The target is the crossover junction endodeoxyribonuclease RuvC from the Parcubacteria group.

Target sequence: MRILGIDPGIAIVGWGLVEVSGRTLRCIDYGTIKTSKESLKDERLKTIAFSLNLLLEKMKPDVIAVEQLFFAKNRKTAITVAEARGVILATSSGWGELTEITPLQVKQFIAFSGRANKLKVGQMVQKILKLKEMPRPDDAADALAIASCVAFYRNKIRL

Starting minibinder: QQEEFDKTAARFIYWFMARYAEDNPEDEEMQRYLSLAKEALENGGSYEELRELIEEFLEYIDQ

This is the structural model for those sequences.
Amino acid sequence: MRILGIDPGIAIVGWGLVEVSGRTLRCIDYGTIKTSKESLKDERLKTIAFSLNLLLEKMKPDVIAVEQLFFAKNRKTAITVAEARGVILATSSGWGELTEITPLQVKQFIAFSGRANKLKVGQMVQKILKLKEMPRPDDAADALAIASCVAFYRNKIRL
Amino acid sequence: QQEEFDKTAARFIYWFMARYAEDNPEDEEMQRYLSLAKEALENGGSYEELRELIEEFLEYIDQ
Repeated sequence: MRILGIDPGIAIVGWGLVEVSGRTLRCIDYGTIKTSKESLKDERLKTIAFSLNLLLEKMKPDVIAVEQLFFAKNRKTAITVAEARGVILATSSGWGELTEITPLQVKQFIAFSGRANKLKVGQMVQKILKLKEMPRPDDAADALAIASCVAFYRNKIRL
Repeated sequence: QQEEFDKTAARFIYWFMARYAEDNPEDEEMQRYLSLAKEALENGGSYEELRELIEEFLEYIDQ
């Protein structure tokens, strides 16, 4: 079973693909979708939709996990991310099982708050997925964390 | 909401520790950690107790 995790954003959308097989959780691939801040908002959203659709066709995930908006300090940033998230949800509709997860769920599950000050999400993702190097950029690491978290919250992995 | 977190945390901690402990059957400390994680999975444990357990384990394997 393949789980595609998506970390929404307008400038950078993180994505990460993991495979669940019995008790095994394995990283297949990860990366980002980037848009130019010099482009109009509608062009940026169109780029996200187009690029994500290509990824979905290539990867054929069984589950698509999209991080929810939880808190935003900047109203303008929150609205823009919500717009990008709406495009991601609409584009993902009709491919595998579409599910959502909160940033708090991801943080509490992957990067335990007490020791999280010393273990970044990327370092914990590296341990969880047994990666040779810490995944980069942070947006892709966050997307891998989202996918890994969903494997447990949705009972996709055998203990 | 808290109950869901506690159950998911117990499942993750057991899964995470099992991978190390199964590769190190002679490591008594790892076996102790795995037993504690298994107890939490079967009988429940608070999120804070589970977090402390995984933090201790992480320190142990990173030494």

Every structure and outcome here came from a prediction, and none was measured in a lab.

## Mutant 1

Against this target, T8A/W15R/Y47R/E55L was predicted to bind far worse than the starting design, the first template. In the template's first helix, T8 rested against target F109, F152 and Y153, and W15 against target L25, I128, F152 and I157. The mutant could not be placed reliably, so its contacts offered no explanation.

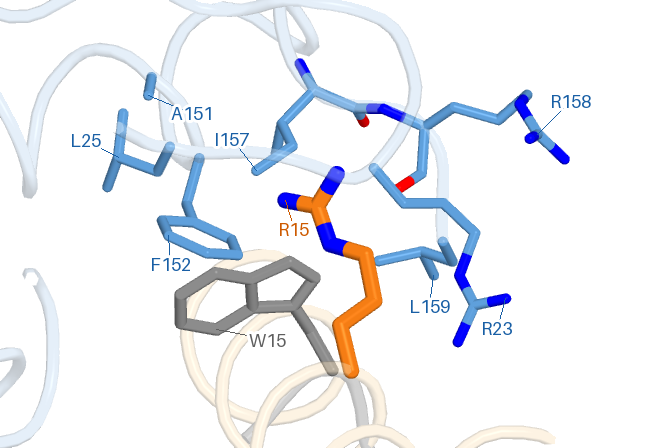
W15R overlaid on the earlier pose near target L25, F152 and I157, with the old side chain gray, the new one orange and target residues blue. The close-ups each come from a single predicted structure, whose polar contacts are dashed; the description keeps to bonds found in a majority of the models.

## Mutant 2

The model said F5Q/W15F/R51Y/E59Q greatly weakened the interface. In the first helix, Q5 lost the contact F5 had made with target Y153, and the smaller ring of F15 no longer reached target L25, I128 or F152. Binder T8 also came away from target F109 and F152. Reduced hydrophobic coverage was a plausible cause.

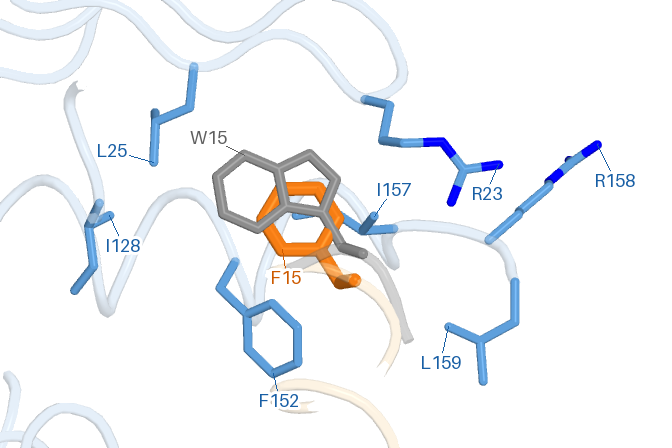
W15F with target R23, I128, F152 and I157.

## Mutant 3

Carrying R11L/Y14V/W15Y/E22Q, the binder was expected to be far weaker than the template. Leucine could not reproduce the hydrogen bonds from R11 to target N155 and the backbone of F152 and I157, nor glutamine the salt bridge from E22 to target R23. With no dependable pose, the cause stayed uncertain.

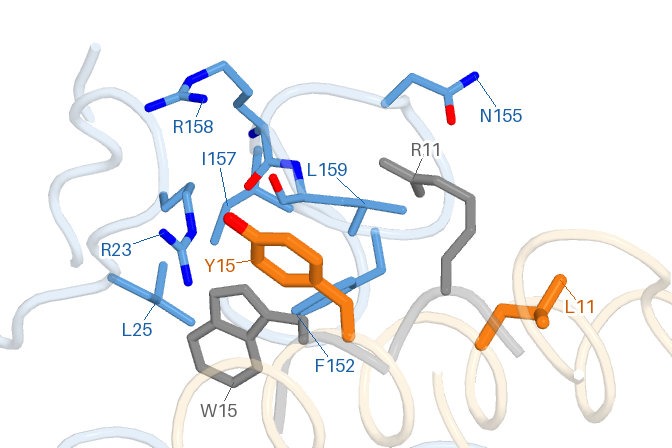
W15Y and R11L overlaid on the earlier pose near target F152, N155 and I157.

## Mutant 4

T8A/R19A/Y47R/R51G came out as a predicted setback. A8 kept target F109 and Y153 but lost F152, and G51, in the third helix, gave up the arginine's contact with target F112. R47 preserved the tyrosine's hydrogen bond to the target Q108 backbone. Binder F12 and F16 both left target M124, suggesting a looser fit.

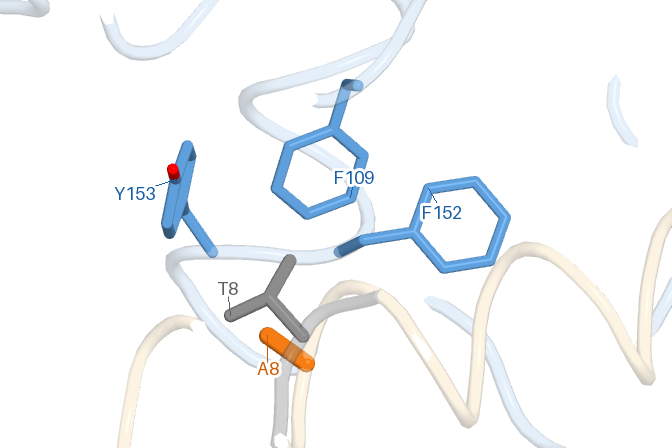
T8A with target F109, F152 and Y153.

## Mutant 5

T8V/R51K/E59W seemed not to matter for predicted binding, and the template stayed. Valine, close to threonine in shape, met the same target rings of F109, F152 and Y153. K51 still lay against target F112, and position 59 made no lasting contact with either side chain.

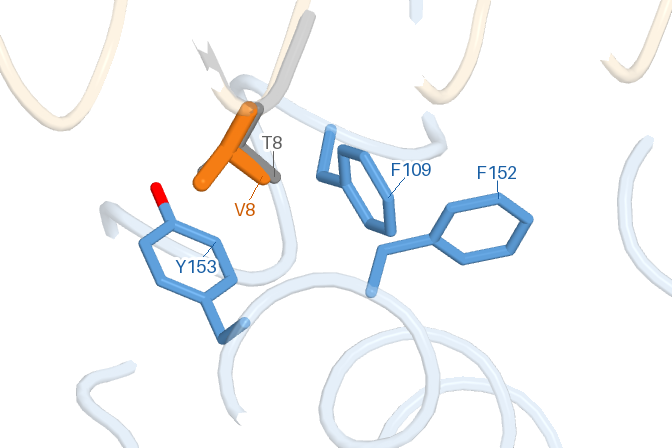
T8V with target F109, F152 and Y153.

## Mutant 6

In silico, the affinity of I54G/E55L improved over the template. These neighbors in the third helix traded roles: G54 largely let go of F112, on a target loop, while L55 settled against a ring that E55 had only grazed. Leucine suits an aromatic surface better than a charged glutamate does, and glycine may have made room, though neither swap was isolated. Binder A9 also reached target F109, while R11 lost hydrogen bonds. This became the template.

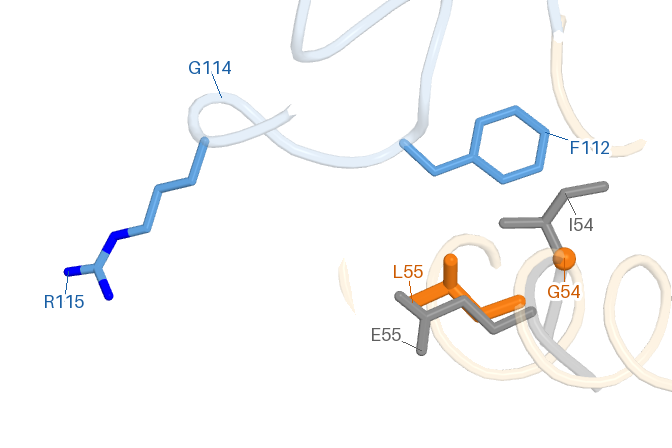
E55L and I54G with target F112, G114 and R115.

## Mutant 7

T8A/Y47R/R51G/I61M was predicted to be a better binder than the template. The swapped positions mostly shed contacts: A8 kept only target Y153, G51 drew back from target F112 and M61 from target K127, while R47 held the hydrogen bond to the target Q108 backbone. Binder F5 regained target Q108 and Y20 hydrogen-bonded to the target K127 backbone, hinting at a subtle reseating.

Mutant 4 had shared three of these swaps, so the new background or the differing fourth swap presumably mattered. All four were carried forward.

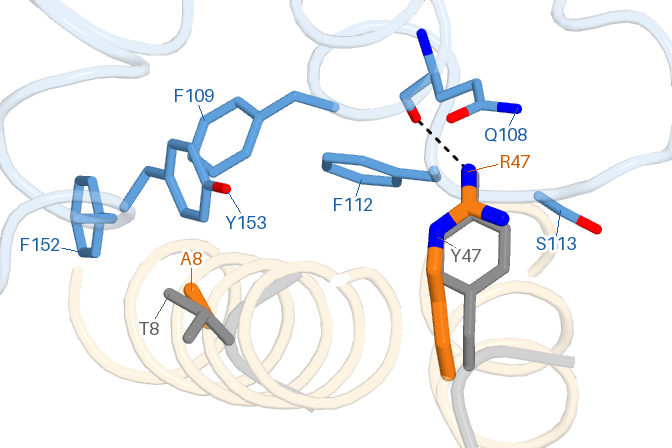
T8A and Y47R with target Q108, F109 and Y153.

## Mutant 8

According to the model, W15Q/E22Q weakened the interface severely. Q15 hydrogen-bonded to the backbone of target I157 and L159 but abandoned the tryptophan's hydrophobic patch, and Q22 lost the salt bridge to target R23. Binder Y20 also left target K127. The new bonds apparently did not offset these combined losses.

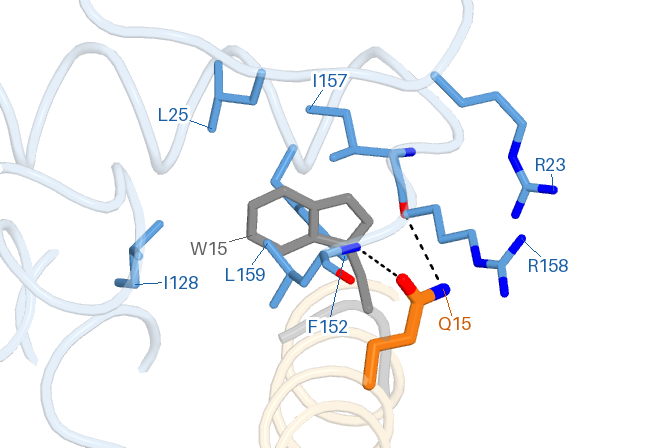
W15Q with target R23, F152, I157 and L159.

## Mutant 9

With D23L/L58R, the binder was expected to be about as strong as the template, which was kept. L23 gave up the salt bridge to target K130. In the third helix, R58 lost target L119 and K127 but still lay against F112 and M124, probably because arginine's long aliphatic stem can partly stand in for leucine.

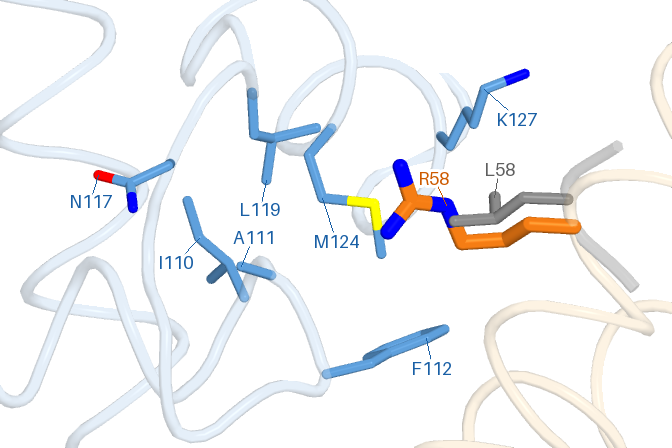
L58R with target F112, L119, M124 and K127.

## Mutant 10

The prediction for R11M/W15M/E52F was a large setback. Both methionines touched only target L159, leaving the tryptophan's contacts with target L25, I128, F152 and I157 unreplaced. F52 found no steady partner, and binder A8 lost target Y153. Adding hydrophobic residues evidently did not ensure a fit.

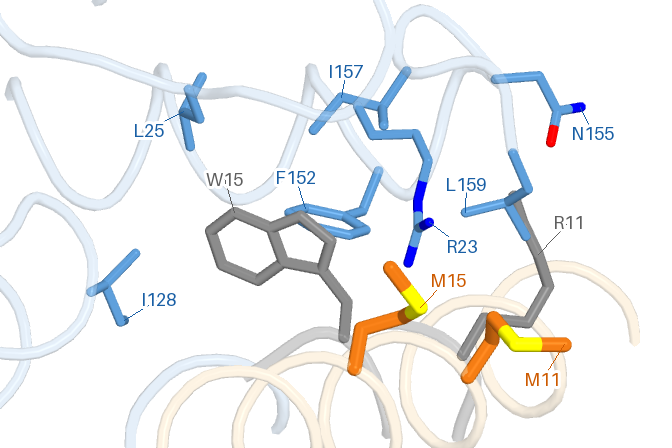
W15M and R11M with target F152, I157 and L159.

## Mutant 11

Y20Q/G54Y seemed to hurt predicted binding badly. Late in the first helix, Y20 had lain along target K127 and K130 and hydrogen-bonded to the K127 backbone, whereas Q20 merely brushed K130. Y54 reached target F112, but binder F16 and L55 both lost it, so the bulky ring may have crowded out better contacts.

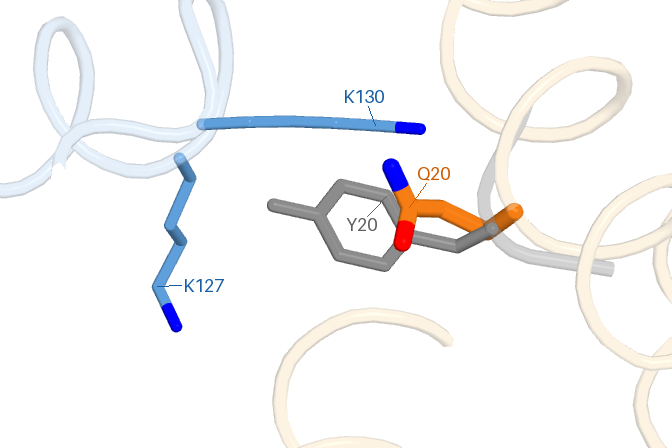
Y20Q with target K127 and K130.

## Mutant 12

The computed affinity of F12R/F16I fell far below the template's. These phenylalanines, a turn apart on the first helix, together covered target F109, F112, K127, I128 and F152. No credible pose emerged, but a charge and a smaller, branched side chain would both be awkward substitutes on that largely hydrophobic surface.

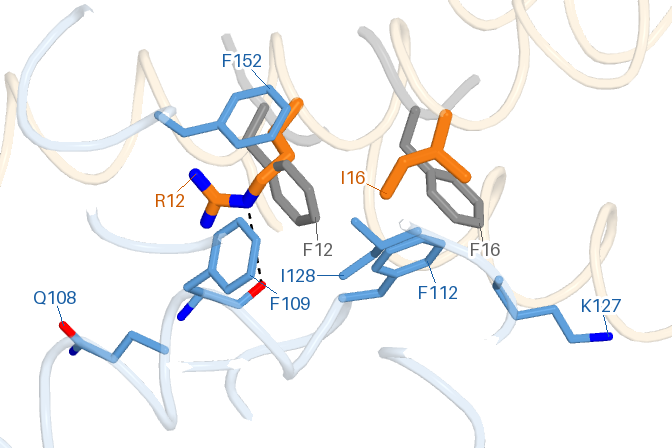
F12R and F16I with target F109, F112, I128 and F152.

## Mutant 13

R11K/D23L was predicted to bind as well as the template and was not adopted. R11 by now only skimmed the target, and K11 kept the charge while resting on target L159. L23 again removed the salt bridge to target K130, which therefore looked dispensable.

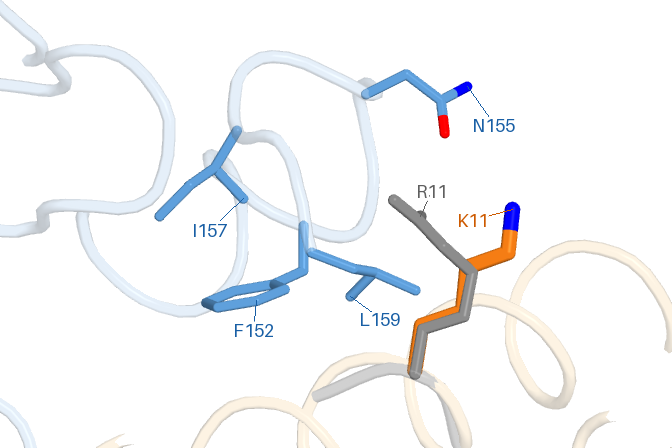
R11K with target F152, N155, I157 and L159.

## Mutant 14

The model had F5Y/I13P/Y20F/E52D sharply weakening the interface. The contacts did little to explain it: Y5 added hydrogen bonds to the backbone of target Q105 and F109, P13 still met target F112, and F20 stayed on target K127 and K130, though without its hydrogen bond. A proline inside the first helix was a reasonable suspect, since it interrupts helical hydrogen bonding.

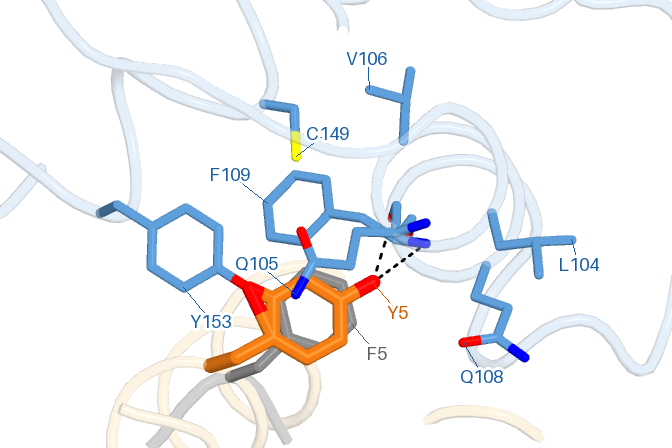
F5Y with target Q105, F109 and Y153.

## Mutant 15

Carrying R11N/Y14W/G54M/L58E, the design was modelled as a much weaker binder. E58 formed a salt bridge with target K127 but surrendered the leucine's contacts with target F112, L119 and M124. M54 reached target F112 while binder F16 lost it, echoing Y54. Lost hydrophobic contact and crowding may both have contributed.

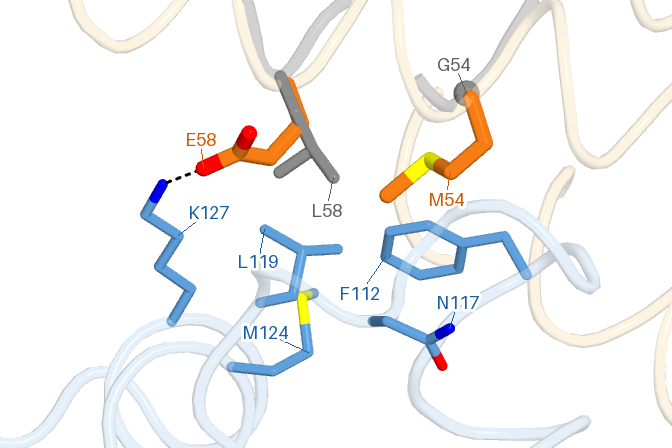
L58E and G54M with target F112, M124 and K127.

## Mutant 16

Q1S/W15R/R19A was a predicted improvement. R15 left the tryptophan's patch and hydrogen-bonded to the backbone of I157, near the target's C-terminus. A19 no longer put a positive charge beside target K130, and both it and binder F12 touched target L159. Binder Q2 gained a hydrogen bond to target Q105, and F5 reached target C149, while S1 stayed peripheral.

Relieved repulsion and a slight shift of the helix may have helped. W15R and R19A had each appeared in a weaker mutant, so the benefit probably depended on context. This became the template.

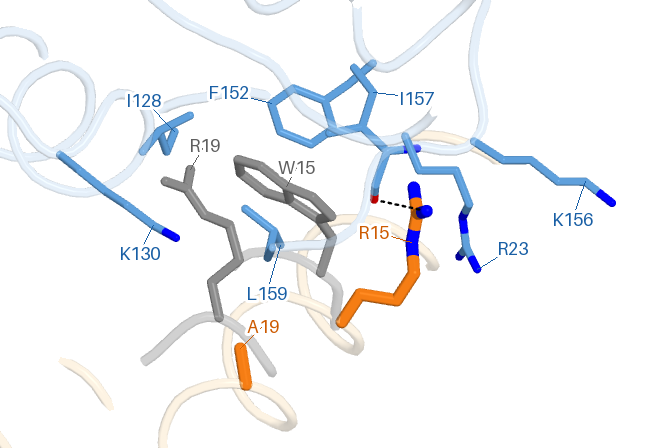
W15R and R19A with target K130, I157 and L159.

## Mutant 17

D6E/R15K/F16L/R47W appeared very damaging to predicted binding. In the template, F16 had spanned target F112, M124, K127 and I128, and leucine offers less surface for that job. Lysine might also have missed the bond from R15 to target I157. The pose was too uncertain to check either idea.

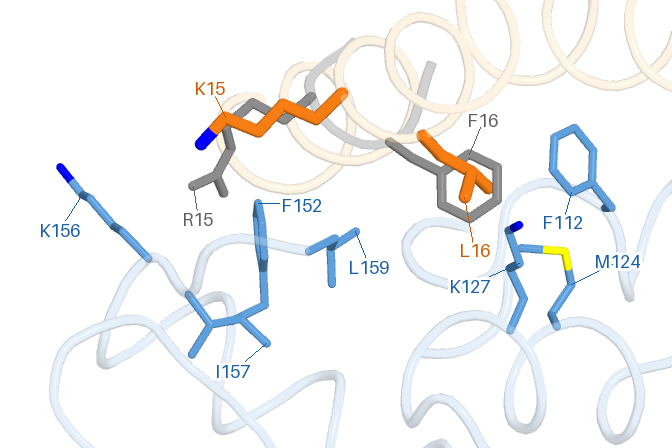
F16L and R15K with target F112, M124 and I157.

## Mutant 18

In silico, A8W/I13F/F16M/Y20H dropped far below the template in affinity. It put larger rings where A8 had met target Y153 and I13 had met target F112, and removed the ring at 16. Crowding and lost aromatic contact were both plausible, but no trustworthy placement was found.

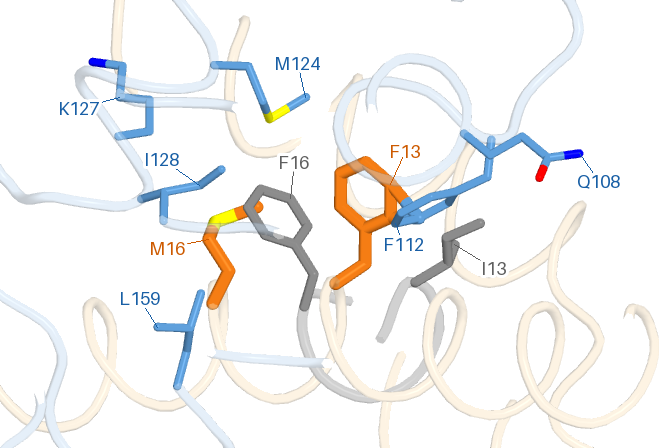
F16M and I13F with target F112, M124 and I128.

## Mutant 19

F12L/F16I/L58K was predicted to be a far poorer binder than the template. All three original residues had touched target F112, and F16 and L58 had also shared target M124 and K127. The binding mode was unresolved, but the result suggested that aliphatic side chains could not simply replace the two rings.

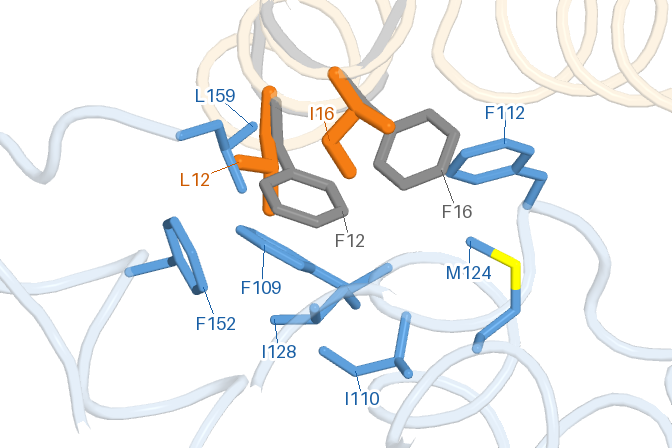
F12L and F16I overlaid on the earlier pose near target F109, F112 and I128.

## What the predictions favor

The best design was mutant 16, which also carried the swaps from mutants 6 and 7. It had a confidently modelled interface and was predicted to bind far better than the start.

Final sequence: SQEEFDKAAARFIYRFMAAYAEDNPEDEEMQRYLSLAKEALENGGSREELGELGLEFLEYMDQ

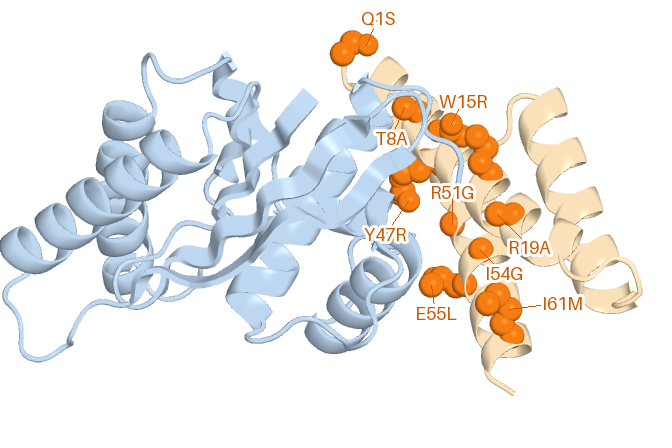
The final complex, with the target pale blue, the binder pale orange and side chains that differ from the start as orange spheres.

The predictions favor a hydrophobic core built on the binder's first helix: F5 against target Q105, F109, C149 and Y153, with F12 and F16 covering target F109, F112, M124, I128 and F152. Binder I13, L55 and L58 complete the enclosure of target F112. Small residues suit 8, 19, 51 and 54, while Q2, R15 and D62 supply polar contacts with target Q105, I157 and K127, respectively. Position 15 did well as tryptophan or, alongside S1 and A19, as arginine.

Since swaps always came in groups, the warnings are inferences. The predictions argue against removing the rings at 12 and 16, pairing leucine at 55 with a bulky residue at 54, putting proline in the first helix, or trading the hydrophobic contacts at 58 for a salt bridge.